User: The target is a bacterial glyoxalase family protein: MLKKLWCNMMVADVNKAIEFYADVLGFQHVMSVPMGAEEVLFQHDRNKVLVYALIKNGDIELMLQEQKSLRENIPAFADSADISSSAVLYFEVDDLETLAARLKTQCEVVRDLHDTFYGMKEFYVKDLNGYVLGFAQPAAR
The starting binder is a nanobody, numbered sequentially along its chain: DVQLQASGGGSVQAGGSLRLSCVASQNISDFYLLGWYRQVPGSQRERVALIIFFLTGYAGSVEGRFTISRDNAKNSIYLQMNNLKPEDSAVYYCRAGNENAYWGQGTQVTVSS

Predicted starting complex, target first:
Amino acid sequence: MLKKLWCNMMVADVNKAIEFYADVLGFQHVMSVPMGAEEVLFQHDRNKVLVYALIKNGDIELMLQEQKSLRENIPAFADSADISSSAVLYFEVDDLETLAARLKTQCEVVRDLHDTFYGMKEFYVKDLNGYVLGFAQPAAR
Amino acid sequence: DVQLQASGGGSVQAGGSLRLSCVASQNISDFYLLGWYRQVPGSQRERVALIIFFLTGYAGSVEGRFTISRDNAKNSIYLQMNNLKPEDSAVYYCRAGNENAYWGQGTQVTVSS
């Protein structure tokens, strides 16, 4: 029985990832952990080297983990040279056109705003580590 | 309101072992942070060991000798303390929580030389 899903994203720099998701998608810092797991920070302190963070936007939570730490935790990642994924983070959003206009100035666009045959308007970008983020809204009739 | 009940302290000779237990009044899987701290009279509480999700961290002075663990089914946090030294003597407090911290009442550990 599944209770909750957290996507744990491998990132090169946890501080930069927190700032990217805050500035670009309005995520809020929930907590972070400095190197050595000496404490939990409930306010973002960019002067600390972070190993982990939890961020949220509404009910959507993402986990960010520094790449050396995650490779040590998960043996399957130990030999991976690059941060990469064949999965897309796909968000249903309000007012996609406003969001897309803003994101075009901040992110590498992977696929520009378009309508799909299944009734969605979509827009895709890459984040700072190359993860593909998709955004969708039901197409207007 | 979360209540934490610490136990397992006592007196032991240097080189000995003790296992501390802390039982929570609610489900500990709800908390980002679980941990053990210690305090010598006249000093501030210091971190001994933390579990933060899947991460663990230890004070340098206890690394390799102490092991923190949890049992969600028993709502319990443990500290296995091996190769104890006189400088480990303190009141040990368990901690749980997210932004708000909840503390146990403490359990005394005394290590004789």
């Amino acid at each position: 029985m599944l209770k909750k899903l957290w996507c744990n994203m491998m990132v090169a720099d946890v501080n930069k990832a927190i700032e990217f998701y805050a500035d670009v998608l309005g995520f809020q810092h929930v907590m972070s952990v400095p190197m050595g797991a000496e404490e939990v920070l409930f306010q973002h302190d960019r002067n600390k080297v972070l190993v982990y963070a939890l961020i949220k936007n509404g009910d959507i939570e993402l986990m960010l983990q520094e790449q050396k730490s995650l490779r040590e935790n998960i043996p399957a990642f130990a030999d991976s040279a690059d941060i990469s994924s064949s999965a897309v983070l796909y968000f249903e959003v309000d007012d996609l056109e406003t969001l897309a206009a803003r994101l075009k100035t901040q992110c590498e666009v992977v696929r520009d705003l378009h309508d799909t045959f299944y009734g969605m308007k979509e827009f895709y970008v890459k984040d700072l580590n190359g993860y593909v983020l998709g955004f969708a809204q039901p197409a207007a009739r | 309101d979360v209540q934490l009940q610490a136990s397992g302290g006592g007196s032991v000779q240097a080189g000995g072992s003790l296992r501390l237990s802390c039982v929570a009044s609610q489900n500990i899987s709800d908390f980002y942070l679980l941990g053990w701290y210690r305090q010598v009279p006249g000093s501030q509480r210091e971190r001994v060991a933390l579990i933060i999700f899947f991460l663990t961290g230890y004070a340098g002075s206890v690394e390799g000798r102490f092991t923190i663990s949890r049992d969600n089914a028993k709502n319990s946090i443990y500290l296995q303390m091996n190769n104890l030294k006189p400088e480990d003597s303190a009141v040990y407090y368990c901690r749980a929580g997210n932004e708000n911290a909840y503390w146990g009442q403490g359990t005394q550990v005394t290590v004789s030389s």
Where do they meet?

Advisor: The binder's CDR2 lies against the target's strand residues M31, V33, Y52, L54, M63 and Q65. CDR1 reaches the target's V30, M31, L54 and V40, CDR3 meets its F42, and binder R47 and L50 contact its loop residue E38. All structures and binding effects here are model predictions, so experiments could show something different.

User: What do Y32H and E99P do to the binder?

Advisor: The mutant comes out far behind in the prediction, so the starting design stays. Binder Y32 rests against target V30, M31 and L54, and E99 against target F42, but the mutant has no reliable placement. A smaller, more polar ring or a proline-constrained CDR3 could be responsible.

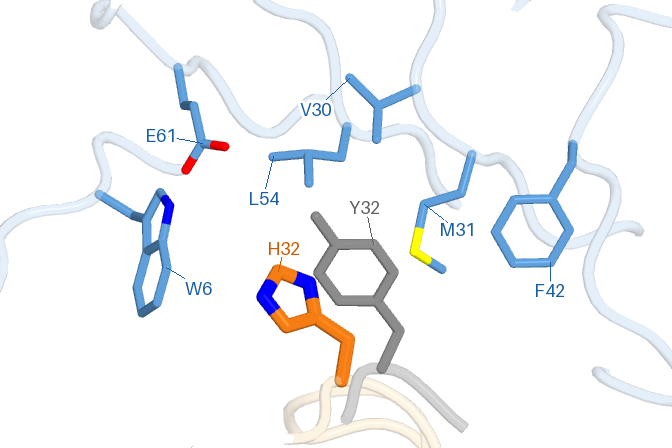
Y32H near target V30, M31 and L54, with the old side chain gray, the new one orange and target residues blue. These views use one predicted model apiece and draw its polar contacts as dashes; the text goes by what most predictions agree on, which may be fewer bonds.

User: What about G57S in CDR2?

Advisor: Predicted affinity rises, making this the best design so far. Glycine only grazes target G36 and A37, whereas serine sits against A37 and hydrogen-bonds to its backbone. Binder N98 also gains contact with target F42. These gains seem to outweigh losing binder R47's hydrogen bond to the target's E38 backbone and binder L55's contact with target Y52.

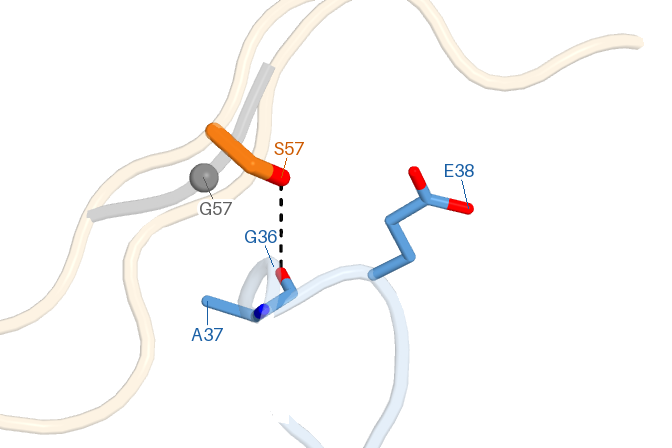
G57S beside target G36, A37 and E38.

User: And adding G97L and E99R in CDR3?

Advisor: The pair is predicted to strengthen binding, and both are carried forward. Binder G97 has no lasting target contact, while leucine reaches target V40 and F42. Arginine keeps position 99's contact with F42, though binder N98 loses its own. Covering hydrophobic surface with leucine is a plausible benefit, but neither mutation is tested alone.

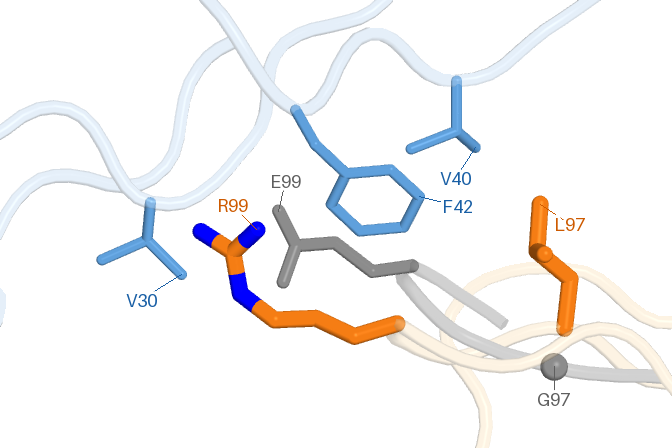
G97L and E99R with target V30, V40 and F42.

User: How do N98I and R99F fare?

Advisor: Predicted affinity falls sharply, and both are dropped. Binder position 98 still only brushes target F42, and phenylalanine lies against it as arginine does. The contacts don't explain the loss.

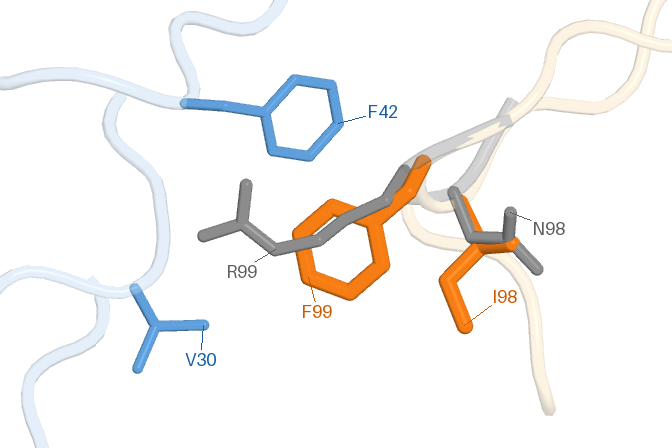
N98I and R99F near target V30 and F42.

User: What does N98D do?

Advisor: The prediction is essentially level, so N98 stays. Asparagine and aspartate are similar in shape and both only skim target F42, which may be why the added charge matters little.

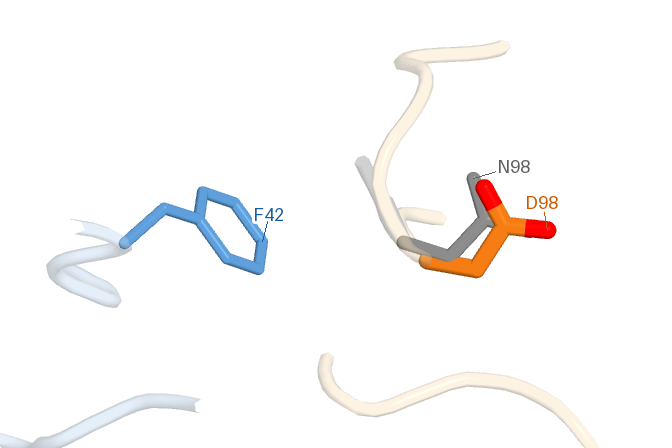
N98D beside target F42.

User: What happens with Y32R and N98H?

Advisor: This mutant lands far behind the best design so far in the prediction. Binder Y32 now contacts target M31 and F42, with N98 at the edge of F42, but the mutant cannot be placed with confidence. Arginine may suit that nonpolar patch poorly, though the histidine could also contribute.

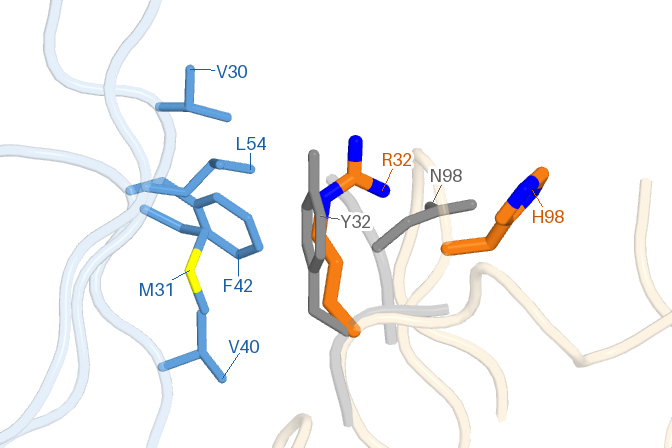
Y32R and N98H, with the mutant laid onto the earlier design's pose, near target M31, V40 and F42.

User: And T56I together with N98D?

Advisor: Predicted binding is about unchanged, and neither is kept. Binder T56 has only a glancing contact with target A37, and isoleucine makes no consistent one. D98 again skims target F42. Both positions appear peripheral.

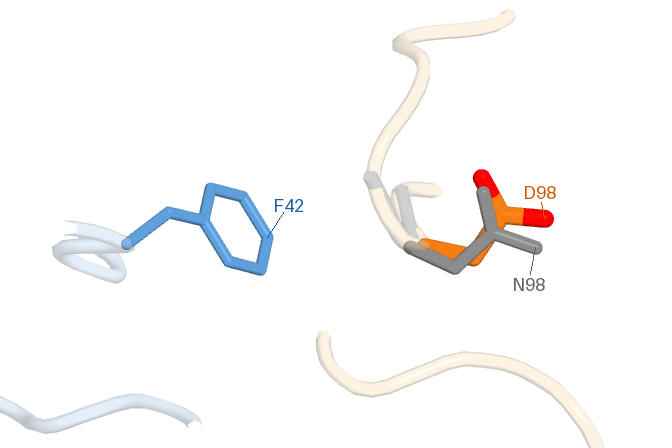
N98D from this pair, beside target F42.

User: What is the effect of R99G?

Advisor: It is predicted to weaken binding, so R99 stays. The binder's arginine lies against target F42, which glycine hardly reaches. The loss probably reflects the missing side chain, and perhaps a floppier CDR3.

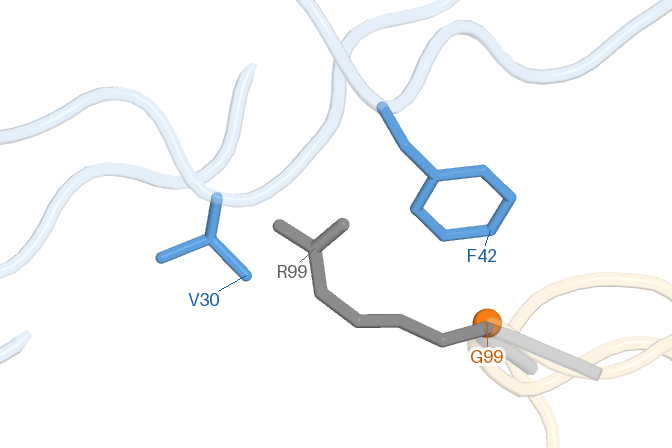
R99G near target V30 and F42.

User: How about Y32S with F54Y?

Advisor: Predicted affinity drops steeply, and the pair is discarded. At binder position 32, serine keeps contact with target F42 but loses M31. Binder F54 nestles against target Y52, M63 and Q65, whereas tyrosine finds no stable contact in the altered pose. Both sites lose packing, so the blame can't be assigned to one.

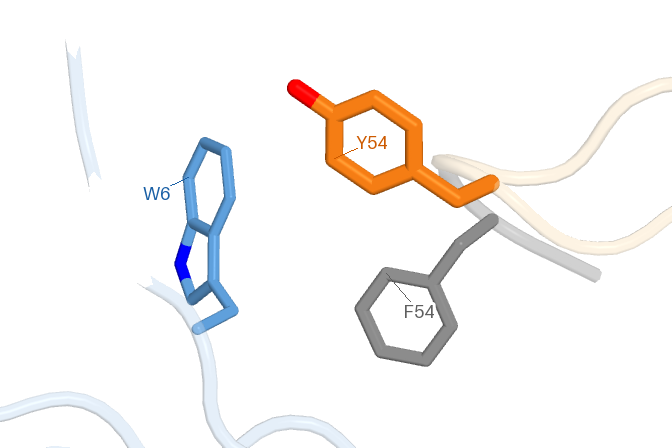
F54Y, with the old binder laid onto the new pose, and target W6.

User: What does F53Y change?

Advisor: The prediction hardly moves, and F53 stays. Either ring on the binder contacts target M31 and Y52, so the added hydroxyl seems tolerated without contributing.

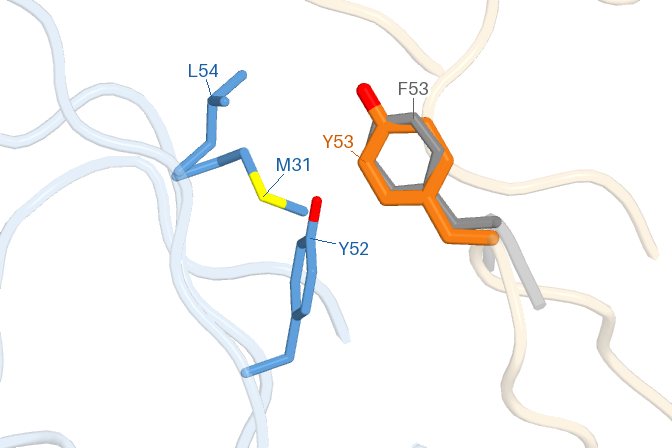
F53Y with target M31, Y52 and L54.

User: And L50R?

Advisor: It is predicted to weaken binding greatly and is not kept. Binder L50 leans against target E38. Arginine keeps that contact, adding a salt bridge to E38 and a hydrogen bond to the target's A37 backbone. However, binder S57 loses its own bond to that backbone, binder I52 loses target A37, and binder F54 loses target Y52. The longer side chain seems to win its new bonds by unsettling CDR2.

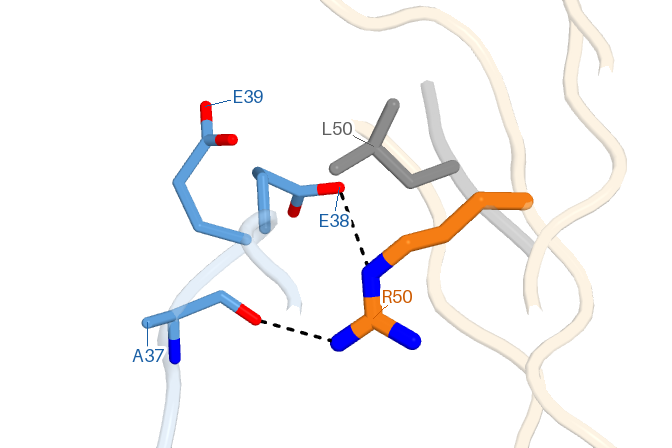
L50R beside target A37, E38 and E39.

User: What about L50M?

Advisor: This mutant comes out behind in the prediction, so L50 stays. Methionine contacts target E38 just as leucine does, so the contacts offer no explanation. Taken with arginine, it suggests that compact, branched leucine fits better than a long, flexible side chain.

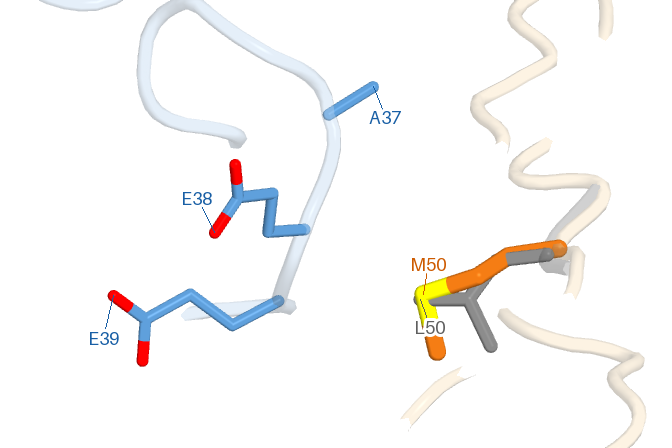
L50M beside target A37, E38 and E39.

User: How do F54P and R99G do together?

Advisor: Predicted affinity falls, and neither is adopted. Proline at binder position 54 keeps target Y52 and M63 but loses Q65, while binder F53 loses target M31 and Y52. G99 again scarcely reaches target F42. Since R99G is unfavorable alone, it could account for the decline.

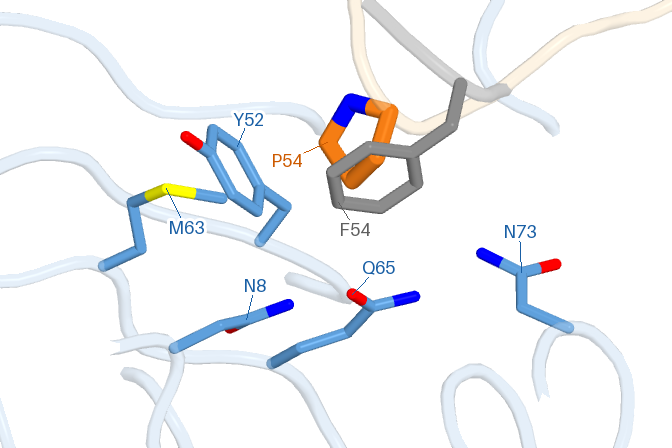
F54P from this pair, near target Y52, M63 and Q65.

User: And F54P alone?

Advisor: It comes out about even in the prediction, and F54 stays. Proline retains only target Y52, and binder F53 again loses its contacts, while binder I52 gains target E39. CDR2 apparently can adjust to a small nonpolar ring here, which points to R99G as the cause of the previous loss.

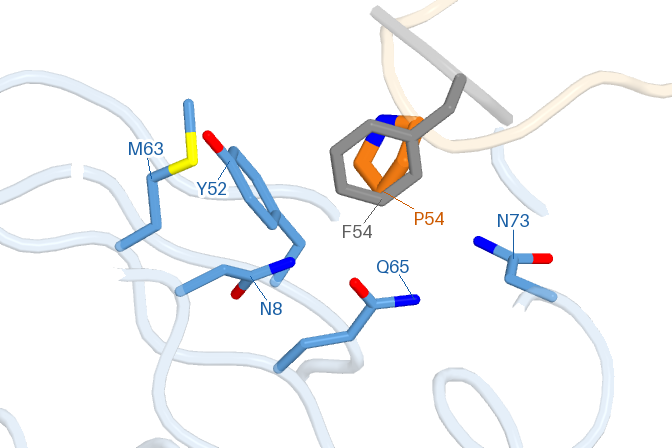
F54P alone, near target Y52, M63 and Q65.

User: What comes of F53V with A101S?

Advisor: The mutant comes out ahead in the prediction and becomes the best design so far. Valine at binder position 53 keeps target Y52 but gives up M31, and binder I52 gains target E39. Binder position 101 has no persistent target contact as either alanine or serine. A smaller residue at 53 may let CDR2 settle better, but an indirect effect of S101 can't be excluded.

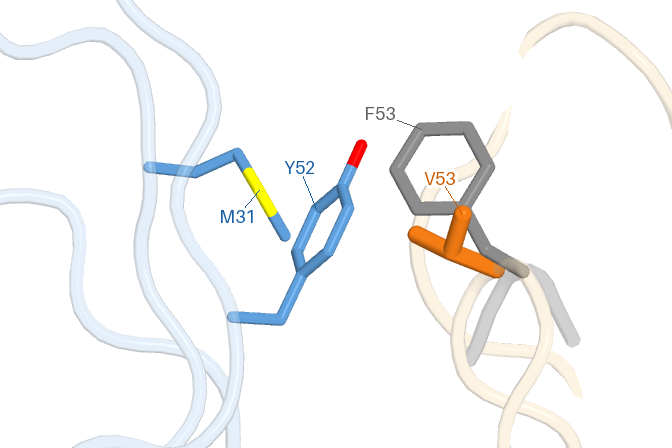
F53V with target M31 and Y52.

User: What about F54Y with S57A?

Advisor: Predicted affinity falls a long way, and both are rejected. Binder F54 contacts target Y52 and M63, while tyrosine keeps M63, loses Y52 and hydrogen-bonds to target N8 and Q65. Alanine lacks the hydroxyl of binder S57, and the bond to the target's A37 backbone disappears. Binder R47 gains a bond to the target's G36 backbone, but binder I52 and L55 lose target E39 and A37, respectively. The new bonds apparently don't compensate, though either mutation could drive the loss.

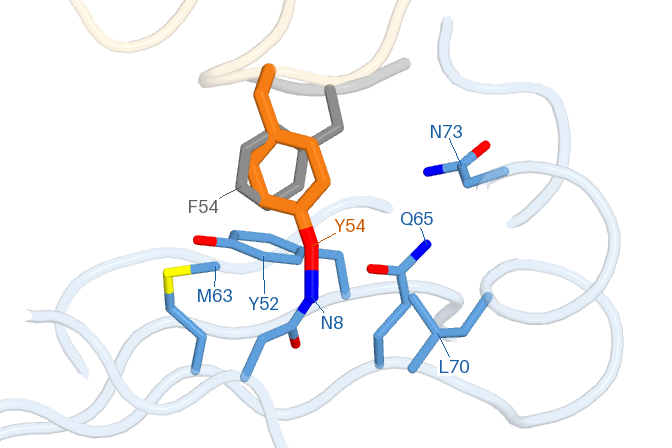
F54Y near target N8, Y52, M63 and Q65.

User: Which design is best overall?

Advisor: The one carrying F53V, G57S, G97L, E99R and A101S, which comes out far ahead of the start in the prediction and has a confidently modelled interface: DVQLQASGGGSVQAGGSLRLSCVASQNISDFYLLGWYRQVPGSQRERVALIIVFLTSYAGSVEGRFTISRDNAKNSIYLQMNNLKPEDSAVYYCRALNRNSYWGQGTQVTVSS

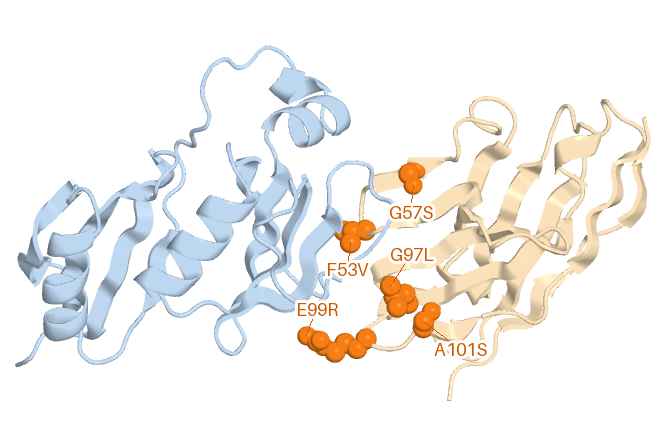
The final complex, with the target pale blue, the binder pale orange and side chains that differ from the start as orange spheres.

User: What does this target want from a binder?

Advisor: The predictions favor mostly nonpolar coverage, with a few polar anchors on the target's loop. Binder S57 supplies a small hydrogen-bond donor for the target's A37 backbone, while binder R47 forms a salt bridge with target E38 and L50 rests against it.

Hydrophobic binder residues I52 and L55 cover target V33 and A37, and V53 and F54 meet target Y52, with F54 also reaching M63. Neither 53 nor 54 strictly needs an aromatic ring. Around target M31, V40 and F42, the predictions favor binder Y32, L33, L97 and the long side chain of R99.

They argue against arginine or methionine at binder position 50 and glycine at 99. Replacing Y32, introducing Y54 and combining I98 with F99 also look risky, although that evidence comes only from paired mutations. Extra hydrogen bonds or salt bridges bring no predicted benefit in the mutants that also lose the S57 anchor and neighboring CDR2 packing.